# Editing a helical minibinder against a homoprotocatechuate catabolism enzyme

The site posed a mixed chemical problem: a binder had to cover aromatic, methionine and proline side chains while accommodating nearby arginines and exposed loop backbone. The target was the homoprotocatechuate catabolism bifunctional isomerase/decarboxylase from Burkholderiales, possibly a single domain of it. All structures and binding effects were computational predictions, with no experimental measurements.

Target sequence: MPLFPVYDEKPYRLSGVVYGALLNQPSALEQIGAAAHEPPHKAPPKGPVLYMKPRNTLVPDGQAVLIPESEEAMRVGASIGLVIGRAACRVAAGQALDYVSGLLLVADLIVPHDTFYRPSVRFVARDRSCLLGGKIATDLDPDALTIDVGVEGKLAQQVSMQGLVRPAARLLADVTDFMTLSVGDVLLMGARIDGPLVRRGQVFSLAADGMQTLEGTTQ

Starting binder, 66 residues: SYLIEMARWLIEEVEDEDDNYYEVTLLFMRNLKRSARDAGYSREEIEEMRKIIQDFEEKYRRRRRR

Backbone model:
């Protein structure tokens, strides 16, 4: 397990708990299309569906992510992490962002797969697959950001945080309706399902206006 | 309730025999249960969640012992 640095920004230490919102990018529903309505698929739950990036997945800024020996590549899920600064339970959407102390760029690496509508631990919980930004950005609107994803120095994808199924305040309100988020937790707003692939030895980057660029190396 | 719906949905996706997979899913469900009282869930709903977790634990133990 990599050691996590103390951040200069509140809450200074992350809890080691990271949740992500599944299918929060509207493009995922467009890409799944007609397949989402055919067997063996089930209608998704009416509320947010979460997955977890446990402690074994977390990589601090400056350390390499791991491409498992069993895999040729991992898919880079570029996302914005909402860093929780106050314990949040049943928060109203109009006040939800008051519970967020800042934002992180997060490279959420996932095993390439076809089943995007449900959380799957074997695809999301691989060792050293969740690279966390080195600086918590403050005074930014999480729903206004665009993430530029680079692979080997070339722009591979742009990920807009505008028009999400659940924008940040709504996501927080809906999640905290059934669970409490604690200080230092990170809630990922969600990545596109078509993120670029990265292979062992390649480098990648996530950049957004007002945020420290996150550069990743692979082993 | 949505807590119970979410828990059951997580279990339905459990097809992998990897021990890490079981442990992560169990951790996630325990996190959900722990926070549910603060989120205003009833004693009955919390007990139902406990039973779901217990049944999942027993299924995993049986697979480990075979």

Edits refer to binder positions. Each variant was built on and compared with the parent, the best design up to that point.

## Ala39Leu

Ala39Leu gave a predicted interface that was worse than the parent's. In helix 2, Ala39 had touched target Phe178 and hydrogen-bonded through its backbone to target Arg90. The variant could not be placed reliably, leaving the cause unclear.

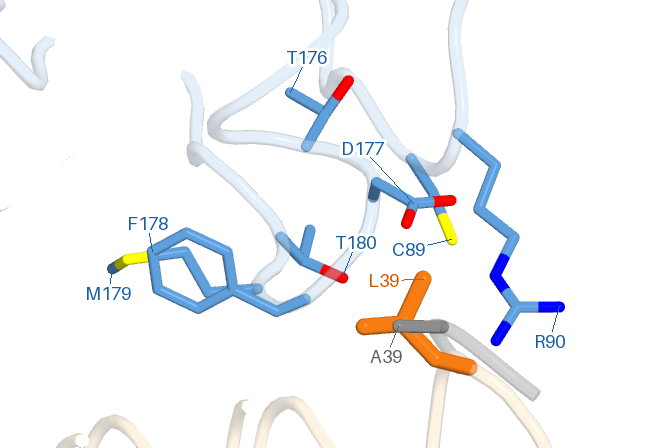
Ala39Leu near target Arg90 and Phe178, with the old side chain gray, the new one orange and target residues blue. Only one of the repeated predictions is pictured each time, with dashes for its possible hydrogen bonds; a bond that most other predictions lack is treated as absent in the text.

## Tyr2Gly+Leu10Ile+Asp16Gln+Leu27Lys

These edits sent predicted binding sharply downward. Binder Tyr2 had lain against target Pro45, Gly47, Pro48 and Phe178, hydrogen-bonding to the Gly47 and Pro48 backbone. Binder Leu10 and Leu27 had met target Pro119 and Met52, respectively. Losing the tyrosine was a plausible cause, but no dependable complex emerged and no edit was isolated.

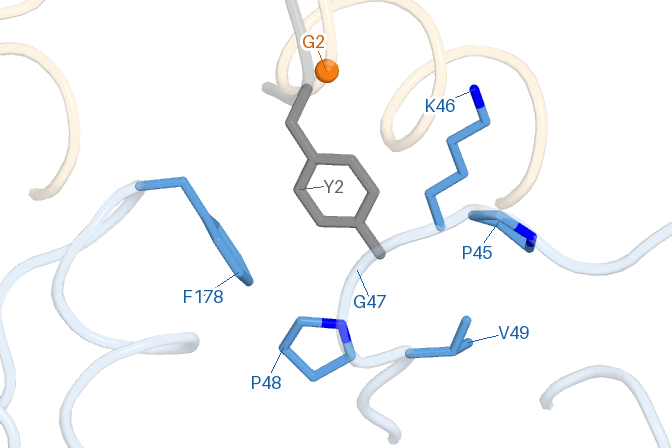
Tyr2Gly, overlaid on the parent's pose, near target Gly47, Pro48 and Phe178.

## Met6Gln+Glu17Asp+Tyr21Phe+Ala39Leu

Predicted affinity for this combination was improved, and it became the parent. Where Met6 in helix 1 had made only nonpolar contacts, Gln6 hydrogen-bonded to the target Leu50 backbone. Binder Phe21 reached beyond target Val121 to Arg122 and Arg126, while position 17 stayed off the interface. Binder Leu39 kept the backbone bond to target Arg90 and spread across Cys89 and Phe178 to Thr180. Since Ala39Leu had fared worse alone, its effect apparently depended on the accompanying edits.

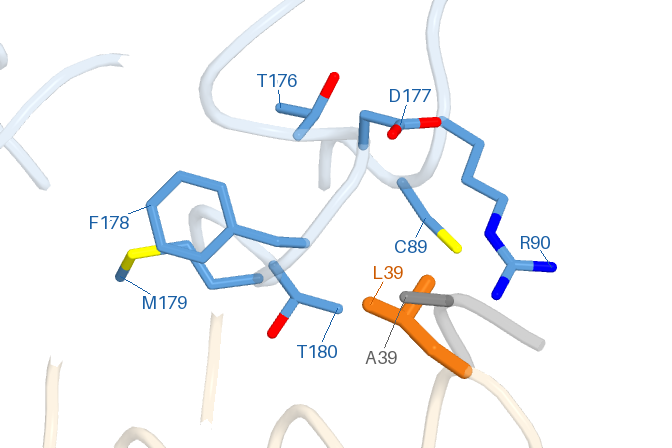
Ala39Leu among target Cys89, Arg90, Phe178, Met179 and Thr180.

## Phe21Leu+Ser35Arg+Asp38Ser

Swapping in these residues left a much weaker predicted binder, without a settled binding mode. Binder Ser35 had hydrogen-bonded to the backbone and side chain of target Thr180, which binder Asp38 only grazed. Arginine may have been too large for the serine's place, although replacing the binder's Phe21 ring could also have contributed.

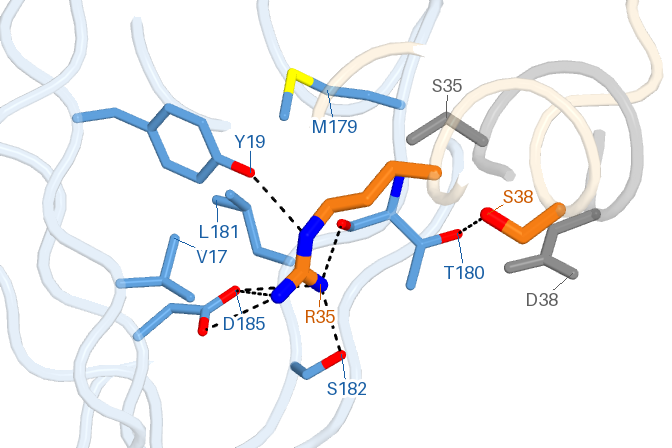
Ser35Arg and Asp38Ser near target Met179, Thr180 and Ser182.

## Gln6Asn+Glu13Tyr+Asn20His+Val24Ile

In this variant, modelled recognition of the target was far poorer, and its position was uncertain. The shorter Asn6 may have missed the target Leu50 backbone. Added bulk could also have crowded binder Glu13's place beside target Arg118 to Ser120, or binder Val24's against target Pro54, Val121 and Ala125.

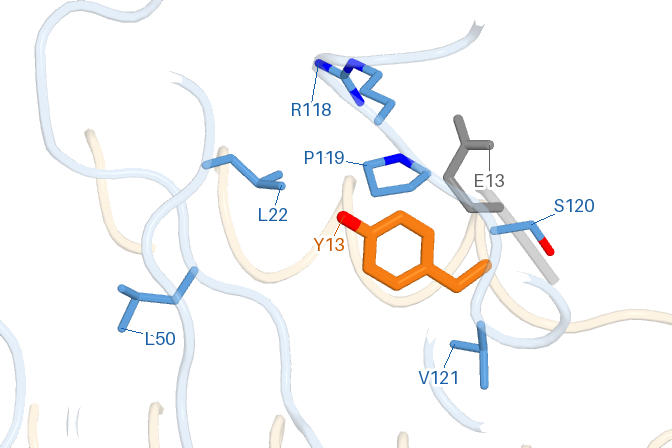
Glu13Tyr beside target Arg118, Pro119 and Ser120.

## Leu32Ile

With Leu32Ile, the computed interface was worse than the parent's. Leu32 in helix 2 had rested against target Met179, whereas Ile32 made no lasting contact. Binder Phe28 also lost target Leu50, among other losses, though binder Asp38 gained a hydrogen bond to target Thr180. Branching nearer the backbone probably shortened the side chain's reach.

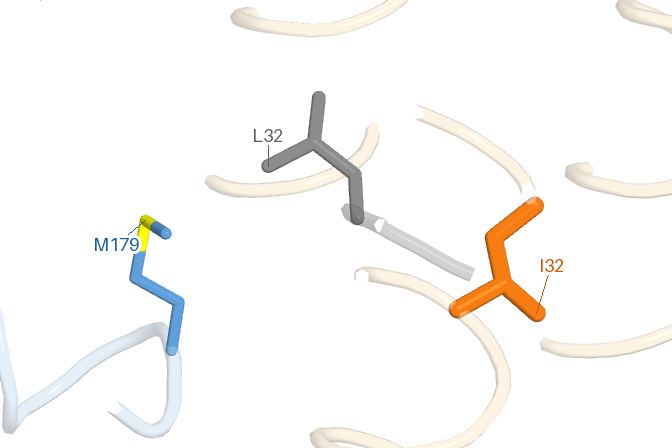
Leu32Ile beside target Met179.

## Tyr2Ile+Gln6Tyr+Glu15Gln+Asn31Trp

Predicted binding fell steeply with these edits, and no trustworthy arrangement remained. Each replaced a residue making a polar interaction: binder Tyr2 and Gln6 with target backbone, binder Glu15 in a salt bridge with target Arg122, and binder Asn31 with target Tyr19. Their separate costs were unresolved.

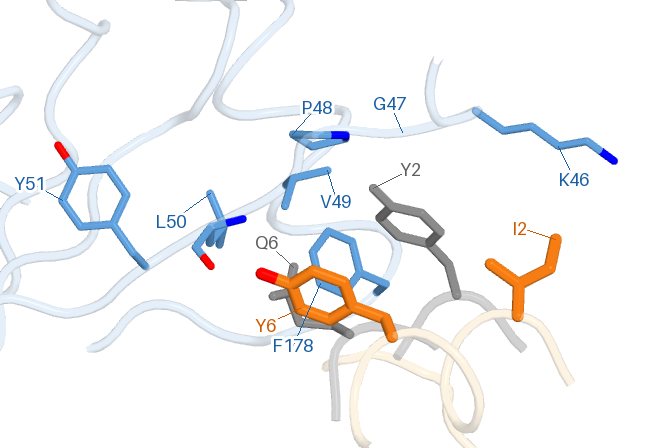
Tyr2Ile and Gln6Tyr, overlaid on the parent's pose, near target Gly47, Pro48, Leu50 and Phe178.

## Glu13Leu+Asn31Leu+Leu32Met

Expected affinity for this set was severely compromised, and the complex was poorly defined. Leucines removed an acid beside target Arg118 and the hydrogen bond to target Tyr19, while Met32 replaced the leucine against target Met179. Lost polarity may have mattered, but the edits were not separated.

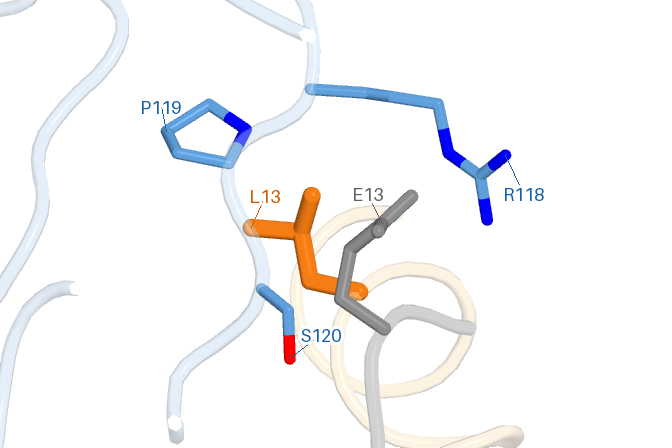
Glu13Leu beside target Arg118, Pro119 and Ser120.

## Leu39Asn

Swapping in Leu39Asn left an about equally good predicted binder, and the parent was retained. Asn39 kept target Cys89 and Arg90 but exchanged packing against Phe178 to Thr180 for hydrogen bonds to Thr180 and the Thr176 backbone. Polar contacts seemingly compensated for nonpolar ones here.

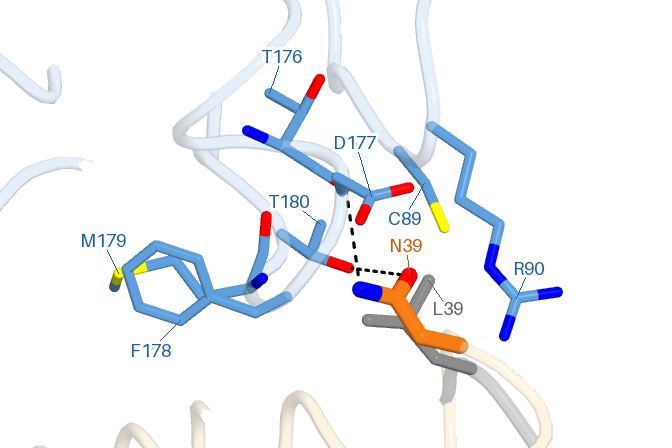
Leu39Asn near target Arg90, Thr176, Phe178 and Thr180.

## Asn31Lys

In the Asn31Lys variant, predicted recognition was far better, making it the parent. This helix 2 position gave up its hydrogen bond to target Tyr19, instead lying against Met179 and hydrogen-bonding to the backbone and side chain of Thr180. Binder Trp9 and Leu10 also gained contact with target Pro119. Lysine probably suited the site because its long carbon chain could cover methionine while its amine reached oxygen acceptors.

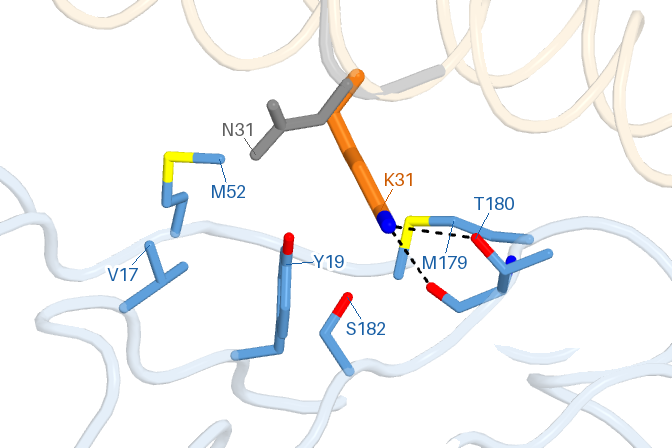
Asn31Lys near target Tyr19, Met179 and Thr180.

## Leu3Phe+Glu13Trp+Lys31Met+Ser35Thr

These edits produced a predicted interface far worse than the parent's, with no reliable placement. Met31 lacked the amine for bonding to target Thr180, and Thr35 added a methyl group nearby. Large rings also replaced binder Leu3 against target Phe178 and binder Glu13, which had hydrogen-bonded to target Ser120. Any could have contributed.

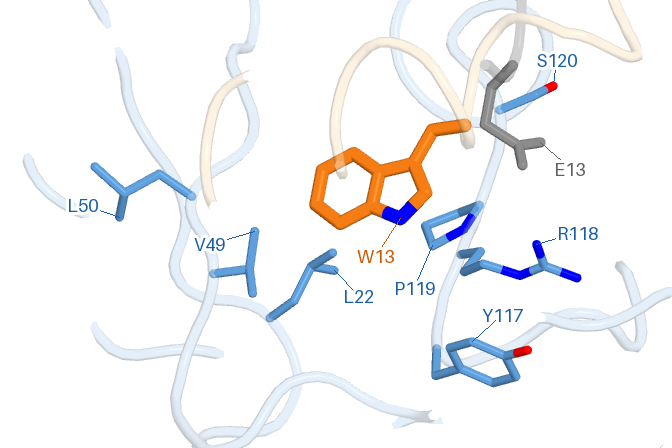
Glu13Trp near target Arg118, Pro119 and Ser120.

## Leu27His+Phe28Val+Leu39Tyr

The direction of predicted binding was strongly downward for this trio, whose pose was unresolved. Binder Phe28 had spanned target Tyr19, Leu50, Tyr51, Met52 and Met179, a surface valine probably could not cover. Histidine beside target Met52 and tyrosine beside target Arg90 confounded that interpretation.

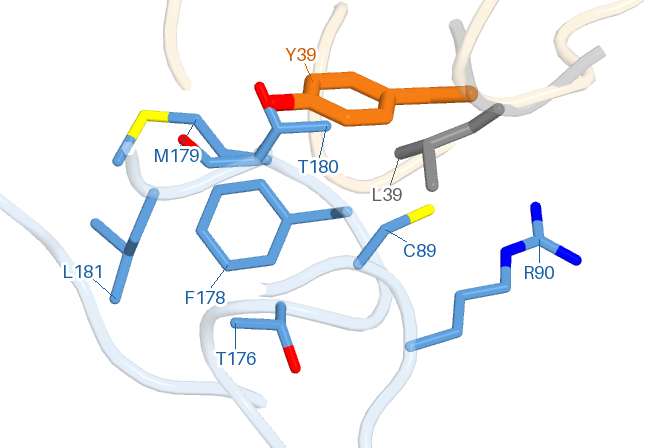
Leu39Tyr, overlaid on the parent's pose, near target Cys89, Arg90 and Phe178.

## Leu27Met+Lys31Glu+Leu32His

Computed affinity for this combination was heavily compromised, with no credible complex. Glu31 could not donate lysine's hydrogen bonds to target Thr180, and His32 brought a polar ring to the position facing target Met179. Either seemed more disruptive than Met27 beside target Met52, though none was tested alone.

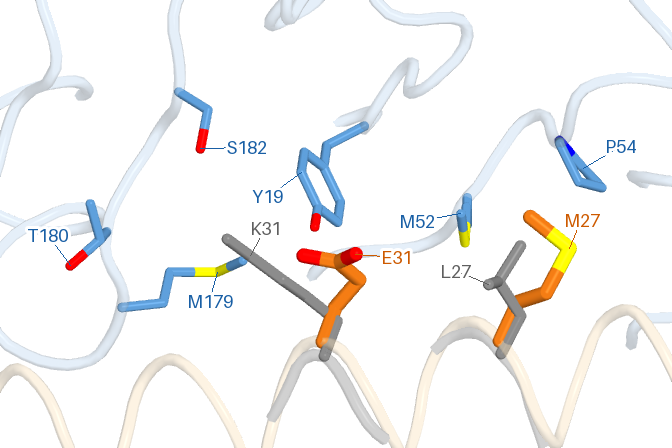
Lys31Glu and Leu27Met near target Met52, Met179 and Thr180.

## Leu10Phe

Leu10Phe left the binder weaker in prediction. In helix 1, Leu10 had touched target Pro119; Phe10 also reached Tyr51 and Val121. However, binder Phe28 lost target Leu50 and Tyr51, suggesting that the new ring displaced a more useful one.

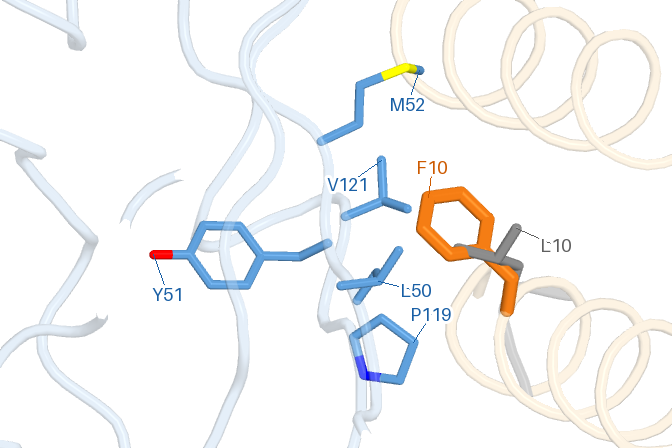
Leu10Phe near target Tyr51, Pro119 and Val121.

## Glu13Asp+Phe21Ala+Leu27Gln

In this variant, modelled recognition was better, and the edits were kept. In the binder's loop, Asp13 touched target Ser120 and Arg122, whereas Glu13 had touched Pro119 and hydrogen-bonded to Ser120. Binder Ala21 only brushed target Val121 and Arg122, and binder Gln27 retained target Met52. These contacts did not explain the gain, but suggested that the ring at position 21 was dispensable.

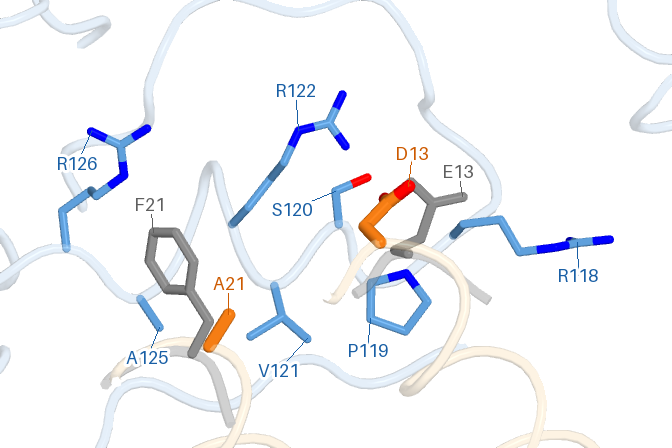
Glu13Asp and Phe21Ala near target Ser120, Val121 and Arg122.

## Final design

The best design carried Met6Gln+Glu13Asp+Glu17Asp+Tyr21Ala+Leu27Gln+Asn31Lys+Ala39Leu. It was predicted to bind far better than the starting design, with a confidently modelled interface.

Final sequence: SYLIEQARWLIEDVEDDDDNAYEVTLQFMRKLKRSARDLGYSREEIEEMRKIIQDFEEKYRRRRRR

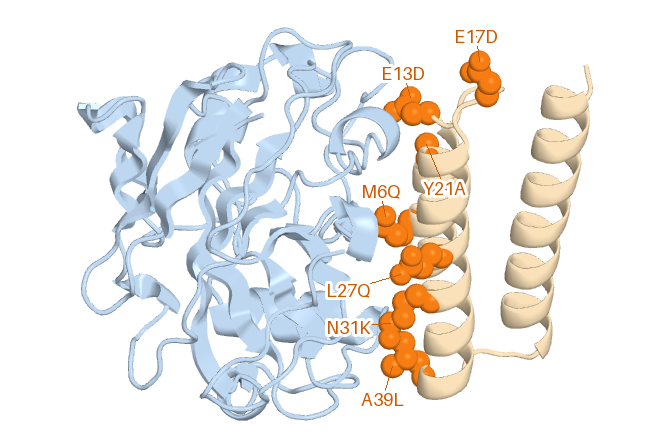
The final complex, with the target pale blue, the binder pale orange and side chains differing from the start as orange spheres.

## What the predictions favored

The clearest preference was for a long hydrogen-bond donor, lysine, at binder position 31, joining the small Ser35 at target Met179 and Thr180. Single edits also favored leucine over isoleucine at binder position 32 and over phenylalanine at position 10. Binder position 39 accepted leucine or asparagine once the earlier edits were present.

Support for other positions came from contacts and combined edits. Binder Phe28 covered target Tyr19 and Leu50 to Met52, with binder Val24 against target Pro54 and Val121, and binder Trp9 against target Pro119. Binder Tyr2 and Gln6 paired packing with hydrogen bonds to target backbone. Acids at binder positions 12, 13 and 15 faced target Arg118 and Arg122, while positions 21 and 27 tolerated alanine and glutamine.

The predictions argued against crowding or shrinking binder Phe28 and, less conclusively, against removing the polar contacts at positions 2, 6 and 31, enlarging Ser35 or putting bulky nonpolar residues at position 13.